The target is an SRPBCC family protein from Actinomycetes.

Target sequence: MGAFELTREIARDPATVWGVLGDVERTPEWYEAIVRVTPLAAPAVDAGAGARFELVRALPGGQAINVVEVTEFEPLERLTLTSRSGPTPFTYRYSLEPSPTGTRLTLHGDISAEGLSGPAGLLGPLATPLFKNGMRTNLGVLARLVEGS

Starting minibinder: DRDEAEELRRTFKKVFELLKRRAKEEESERLARAEDKVFRALEGGNDQLAFDIFLHFLPKFNGRRRRRRRRRRRRRRRRRRRR

Predicted complex (target, then binder):
């Protein structure tokens, strides 16, 4: 299991950032390769928490489908998405804080490589930095999207 | 980073070499196609895509523990007659 953290300053207030980030169905607007997000379950006891979504990622030669669950949902402050399926289960915890120039977005990622068994296990040490670099790019798109509103 | 990209490329090369040694005959073509797609992405400099492609195909190789009679456990396959 590997962890990473990214911090991004976004030149818009937290409510504007949350309008995109907190709406999981808008994920295709900024998250590379995701082309569709479909709700699968109603929110659980808490507002938003427990909701599940099917994320479809377009890849050469096919589509990859992941199911994620919202495991923390605090409007304007926190969104946590957890995926328990596939060879690299993950948790992405987004936090928003007001800052002098707008919003400080922090992403804490936890990625399990336990599903990379046999020869695929050789890729385990490379998974976390790869996912971190990909998410850095995605957060850049998110920032530009909300800043250019 | 060029050094990180080269390490990733070398690691994928080793991974596919090992997977090919373990692959059953029926898996060989799917494995070759997956390898081709992964290395095309690496050649294009898109390391994240290469990894995503690999992860997409990985269950097909590690999922050999599917039920014996999935959908074809029907008769024909348990008859060992032709093929």

All structures and outcomes here are computed, so each verdict comes from a model and not from an experiment.

Problem: What happens when the binder takes Arg30Leu in helix 2 and Gln48Leu in helix 3?

Solution: Predicted affinity is about the same, and the starting design stays. Position 30 has no steady target contact either way. Gln48 lies against target Leu130, whereas Leu48 meets Phe131 and Gly134, so the greasier side chain trades partners without a net benefit.

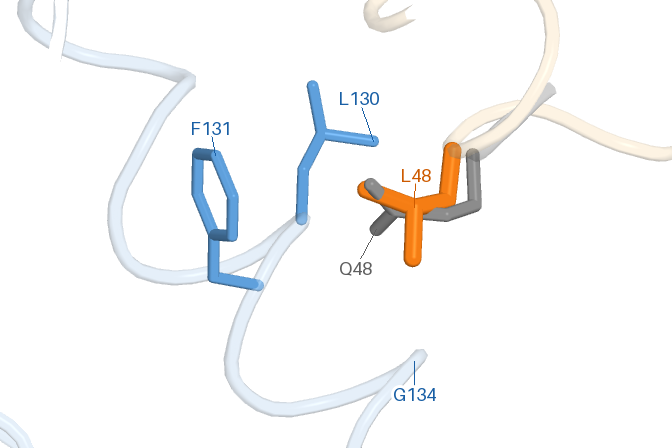
Gln48Leu is shown near Leu130, Phe131 and Gly134, with the old side chain gray, the new one orange and target residues blue. These views use one predicted model apiece and draw its polar contacts as dashes; the text goes by what most predictions agree on, which may be fewer bonds.

Problem: How does the binder fare with Phe12Leu and Leu18Ile, both in helix 1?

Solution: The modelled interaction gets weaker than at the start. Position 12 still touches target Leu123 and position 18 still touches Pro119, but binder Arg22 loses its contact with Pro119. Both replacements remain hydrophobic, which suggests that shape matters too.

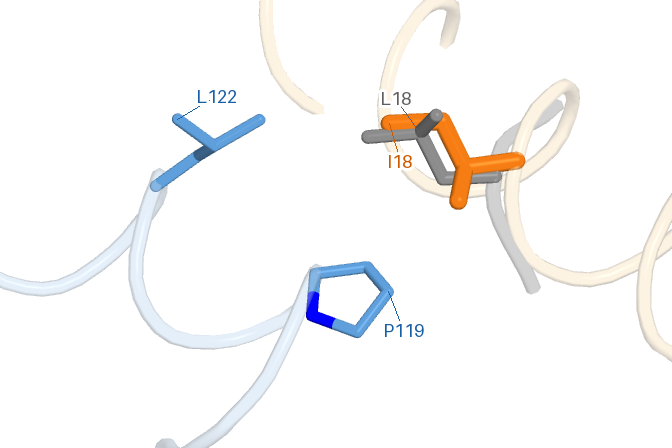
Leu18Ile is shown beside target Pro119 and Leu122.

Problem: What do Leu18Asn, Asp47Asn and Phe54Tyr do together?

Solution: This candidate is far less likely to bind, by the model, which cannot place it reliably. In the starting design, Leu18 covers target Pro119, Phe54 rests on Ala120 and Leu123, and Asp47 only grazes Leu130. An amide at 18 and a hydroxyl at 54 may both be poor matches for that nonpolar surface.

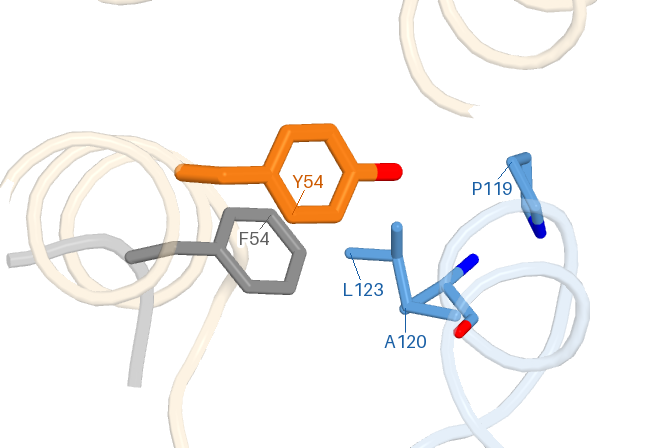
Phe54Tyr is shown with target Pro119, Ala120 and Leu123.

Problem: What follows from Ala23Leu in a binder loop and Lys37Arg in helix 2?

Solution: Predicted binding is essentially unchanged, so neither is kept. Position 23 makes no lasting target contact, and arginine leans on target Pro60 as lysine did, plausibly because both have a long carbon stem. Binder Glu4 gains a hydrogen bond to target Asn133, with no overall improvement.

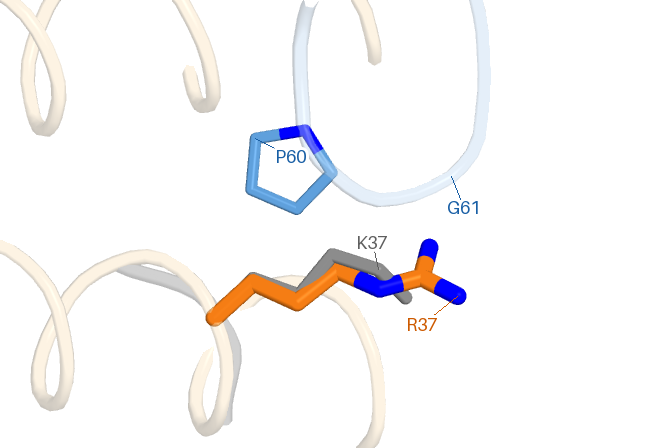
Lys37Arg is shown next to target Pro60 and Gly61.

Problem: How does Phe12Ile combine with Leu49Tyr in helix 3?

Solution: Predicted affinity decreases sharply from the starting design. Ile12 keeps the contact with target Leu123, and Tyr49 adds target Leu59 to the Pro60 contact that leucine had. The contacts do not explain the drop, and touching more of the target is evidently not enough.

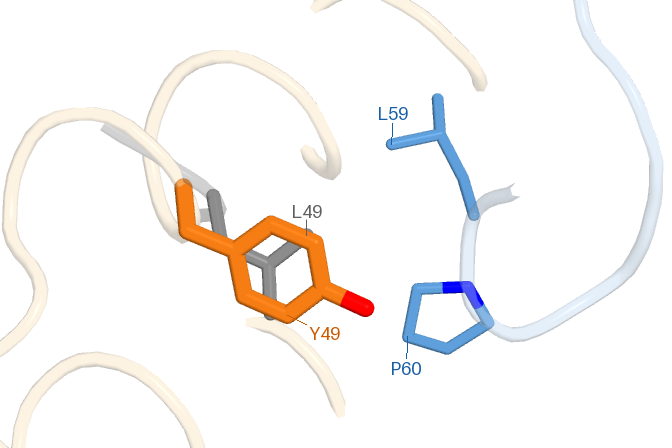
Leu49Tyr is shown against target Leu59 and Pro60.

Problem: What comes of Asn46Asp, in the loop before helix 3, together with Leu49Asn?

Solution: The candidate is predicted to bind worse than the start. Asn46 brushes target Glu32, while Asp46 has no steady contact, perhaps because the like charges repel. Leu49 sits against target Pro60, but polar Asn49 only skims Leu59 and Pro60, probably leaving that hydrophobic loop less well covered.

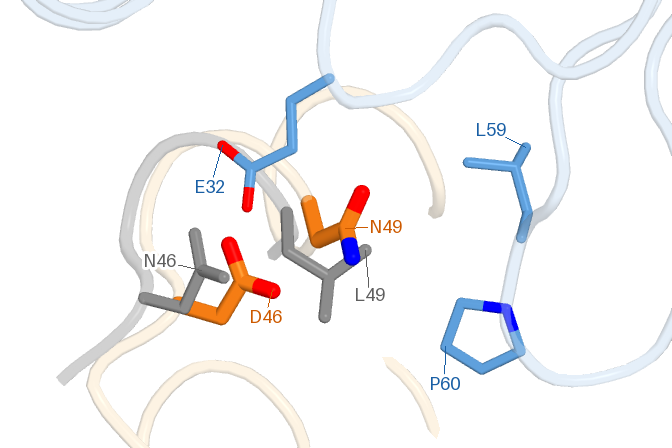
Leu49Asn and Asn46Asp are shown with target Glu32, Leu59 and Pro60.

Problem: What is the effect of Leu8Ala in helix 1 with Asp47Gln in helix 3?

Solution: Predicted binding is much weaker than at the start. Leu8 spans target Leu126 and Leu130, whereas alanine hardly reaches Leu126. Gln47 makes fuller contact with Leu130 than aspartate did, but that apparently cannot make up for the lost leucine packing.

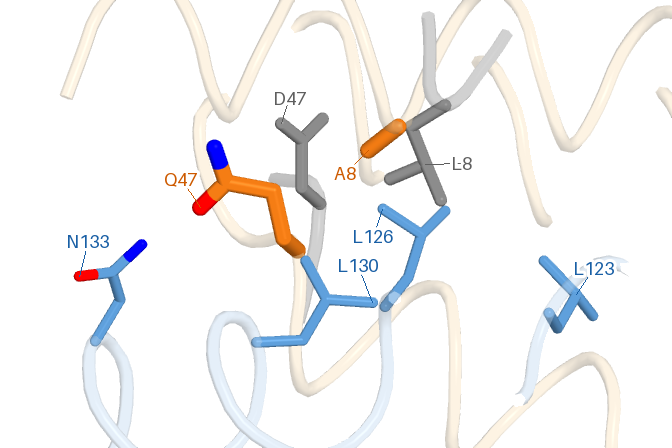
Leu8Ala and Asp47Gln are shown near target Leu123, Leu126, Leu130 and Asn133.

Problem: How does the binder respond to Val15Ala, Gln48Leu and Leu55Ala?

Solution: It becomes far less likely to bind, by the model, and no dependable complex emerges. In the starting design, Val15 nestles among target Pro119, Leu122 and Leu123, Gln48 meets Leu130, and Leu55 touches Pro87, Thr88 and Phe131. Gln48Leu was part of a neutral candidate earlier, so suspicion falls on one or both alanines.

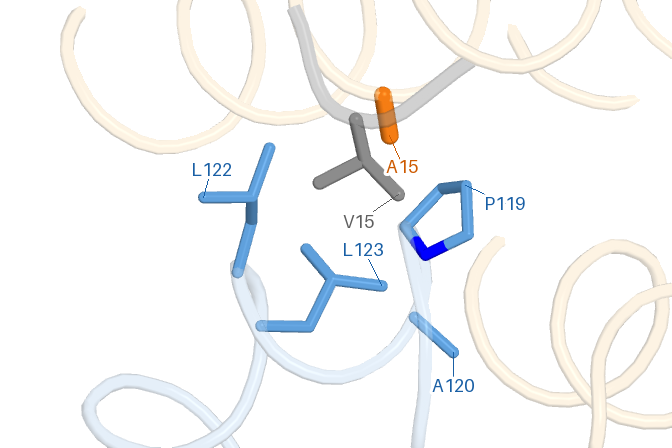
Val15Ala is shown among target Pro119, Ala120, Leu122 and Leu123.

Problem: What happens with Leu55Ala and Pro59Glu, both in helix 3?

Solution: Predicted affinity increases, and this becomes the best design so far. Ala55 keeps target Pro87 but gives up Thr88 and Phe131. Pro59 had no steady contact, while Glu59 just reaches target Gly86. Binder Leu58 gains target Leu116, and Phe51 loses Leu123. Proline disrupts helical hydrogen bonding, so removing it may help the helix settle against the target, though the two replacements are not separated here.

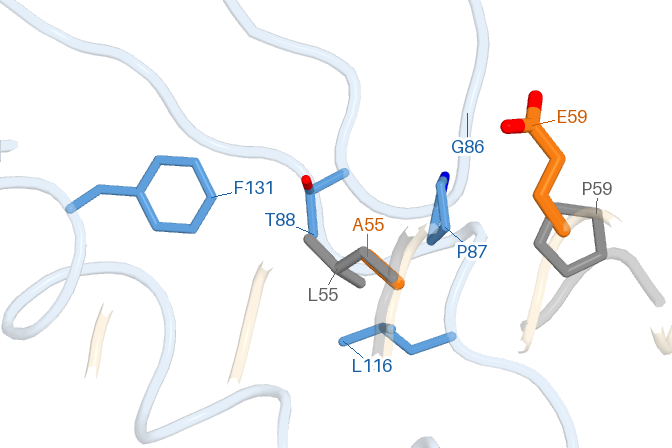
Leu55Ala and Pro59Glu are shown with target Gly86, Pro87, Thr88, Leu116 and Phe131.

Problem: With Ala55 and Glu59 carried forward, what do Phe12Tyr, Leu18Lys and Glu59Lys do?

Solution: The modelled interaction gets much weaker. Tyr12 still meets target Leu123, and Lys18 touches Leu122 as well as Pro119. Lys59 trades the light Gly86 contact for a hydrogen bond to the backbone of target Ile65. The contacts show no obvious cause, but a hydroxyl and a charge beside the target's leucines could be costly to bury.

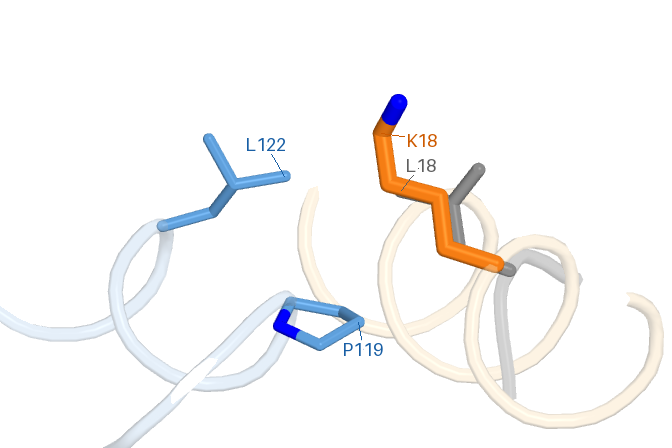
Leu18Lys is shown beside target Pro119 and Leu122.

Problem: What results from Phe12Ile, Leu49Met and Phe51Leu, all hydrophobic replacements?

Solution: The candidate is predicted to bind far worse than the best design so far, and its position on the target is uncertain. Beforehand, Phe12 touches target Leu123, Leu49 grazes Leu59 and Pro60, and Phe51 contacts Thr88, Ala127, Leu130 and Phe131. The smaller side chains may fail to fill the space the aromatic rings occupied.

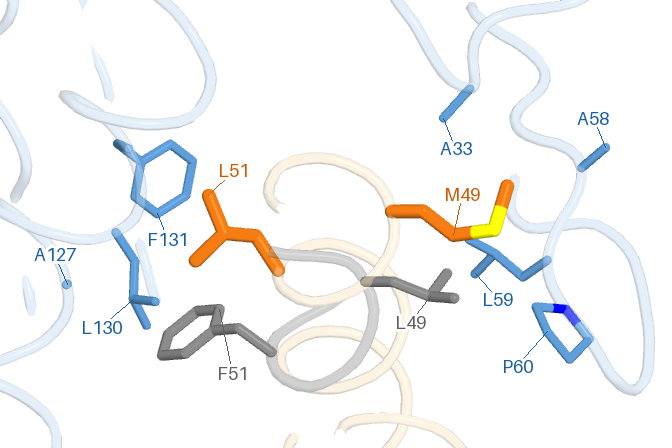
Phe51Leu and Leu49Met are shown with target residues including Leu59, Pro60, Ala127, Leu130 and Phe131.

Problem: How do Val15Ala in helix 1 and Leu58Ile in helix 3 fare?

Solution: Predicted affinity decreases relative to the best design so far. Val15 fits against target Pro119, Ala120, Leu122 and Leu123, while alanine makes only glancing contact there. Ile58 keeps both of leucine's partners, target Leu116 and Ala120. The shrunken side chain at 15 is the likelier cause, and new contacts elsewhere, including a hydrogen bond from binder Asn46 to target Glu32, do not compensate.

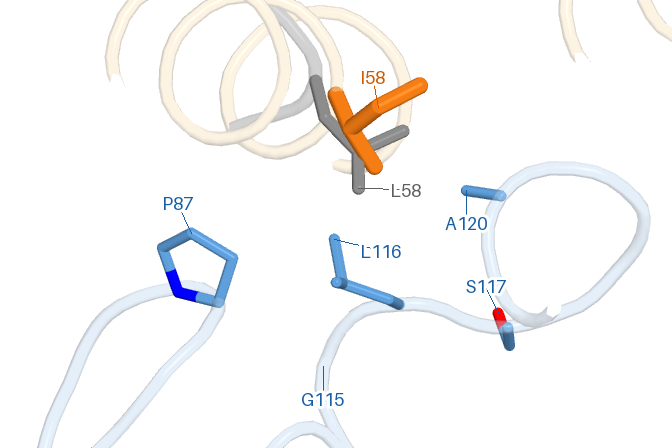
Leu58Ile is shown near target Pro87, Leu116 and Ala120.

Problem: What do Arg22Met in helix 1 and Gln48Gly in helix 3 bring?

Solution: Predicted binding is weaker, and neither is kept. Methionine rests on target Pro119 as arginine did. Gln48 lightly touches target Leu130, Phe131 and Gly134, while glycine retains only a trace of contact with Leu130. With so little lost directly, glycine's tendency to loosen a helix may contribute.

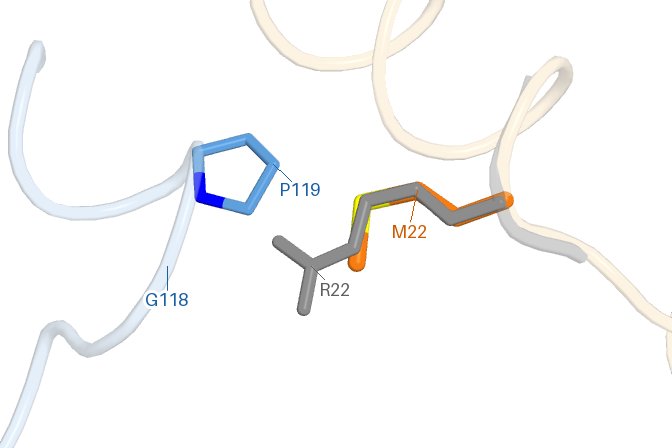
Arg22Met is shown next to target Gly118 and Pro119.

Problem: What happens with Lys37Leu and Ala55Leu, which restores the original residue at 55?

Solution: The modelled interaction is about as strong as before, so the best design so far stands. Leu37 touches target Pro60 just as lysine does. Leu55 adds target Thr88 to Pro87, while binder Phe51 swaps Thr88 for Leu123. Position 55 seems to accept either size, which hints that Pro59Glu drove the earlier gain.

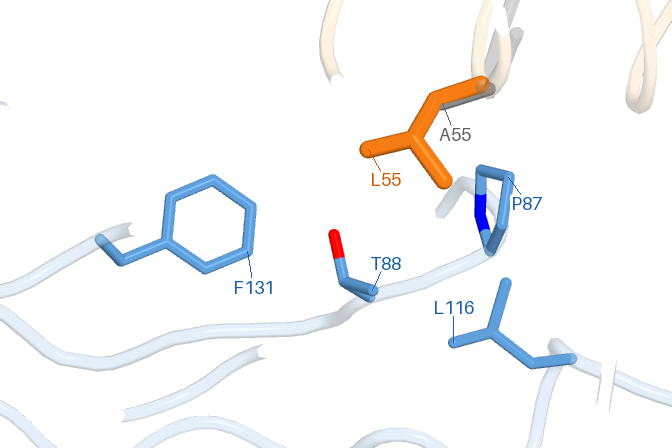
Ala55Leu is shown with target Pro87, Thr88, Leu116 and Phe131.

Problem: What is the outcome of Leu8Ile, Phe51Met and Asp52Ile?

Solution: The candidate is less likely to bind, by the model, than the best design so far. Position 8 shifts from target Leu126 to Leu130. Met51 keeps Ala127, Leu130 and Phe131 but exchanges Thr88 for Leu123. Ile52 presses on target Arg57, which aspartate only brushed. Losing a flat ring at 51, or a negative charge near that arginine, could explain the decline.

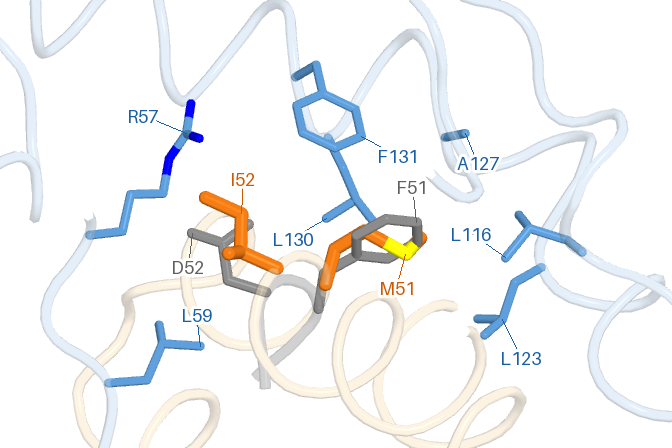
Phe51Met and Asp52Ile are shown with target residues including Arg57, Leu123, Leu130 and Phe131.

Problem: What do Glu4Leu and Leu19Tyr in helix 1 do alongside Ile53Thr in helix 3?

Solution: The modelled interaction gets stronger, making this the best design so far. Glu4 only skims target Pro129 and Asn133, whereas Leu4 settles on Leu126 and Pro129. Tyr19 keeps target Pro119 and adds Ala120, while binder Val15 loses Ala120 and Leu123. Thr53 has a lighter hold on target Pro60 than isoleucine did, but binder Leu49 closes in on it. Broader nonpolar coverage at both ends of helix 1 is a plausible reason, although no replacement can be credited alone.

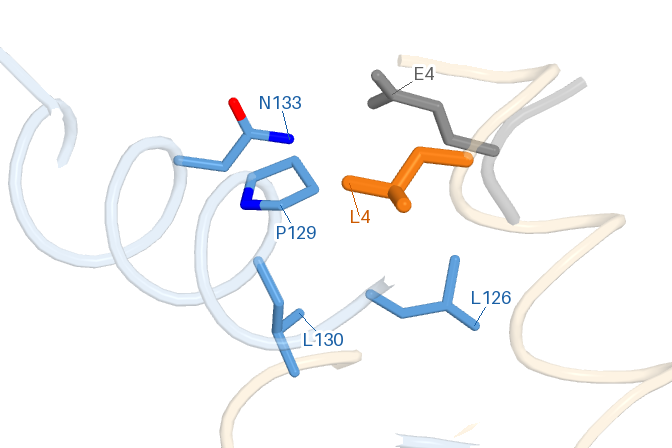
Glu4Leu is shown against target Leu126, Pro129, Leu130 and Asn133.

Problem: With Leu4, Tyr19 and Thr53 carried forward, what do Thr11Phe, Asn46Arg and Phe51Leu do?

Solution: Predicted affinity decreases steeply, and the model finds no convincing placement. Before the changes, Thr11 fits among target Leu122, Leu123 and Leu126, Asn46 hydrogen bonds to Glu32, and Phe51 reaches Thr88, Leu116, Leu123, Leu130 and Phe131. A ring at 11 may crowd a snug site, while leucine at 51 may underfill a broad one.

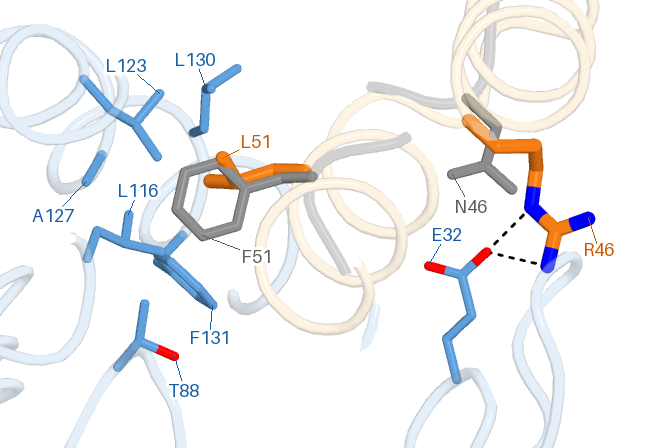
Phe51Leu and Asn46Arg are shown with target residues including Glu32, Thr88, Leu116, Leu123, Leu130 and Phe131.

The best design overall carries Glu4Leu, Leu19Tyr, Ile53Thr, Leu55Ala and Pro59Glu. It is predicted to bind far better than the start, with a confidently modelled interface.

Final sequence: DRDLAEELRRTFKKVFELYKRRAKEEESERLARAEDKVFRALEGGNDQLAFDTFAHFLEKFNGRRRRRRRRRRRRRRRRRRRR

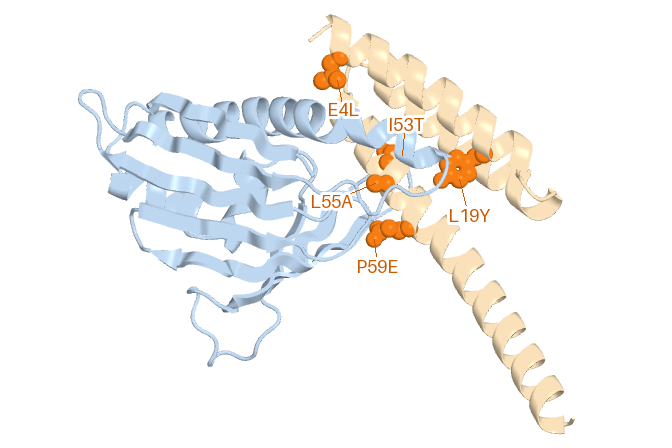
The final complex is shown with the target pale blue, the binder pale orange and the side chains that differ from the start as orange spheres.

The predictions favor a binder that covers the target's hydrophobic helical surface from Pro119 to Phe131. Binder helix 1 does this with leucines at 4, 8 and 18, compact Thr11 and Val15, and aromatic Phe12 and Tyr19. Helix 3 adds Phe51, Phe54 and Leu58, with Leu49 and His56 against the target loop around Leu59 and Pro60. Polar contacts complete the final interface: binder Asn46 hydrogen bonds to target Glu32, and Asp52 forms a salt bridge with target Arg57.

Because replacements always came in groups, preferences at single positions are inferences. Every candidate that replaces Phe12, Leu18, Leu49 or Phe51 is predicted to bind worse, even with another hydrophobic residue. The predictions also argue against alanine at 8 or 15, extra polarity against the leucine-rich patch, and proline at 59 or glycine at 48 in helix 3. They leave more freedom at 37, which accepts lysine, arginine or leucine, and at 55, which accepts alanine or leucine.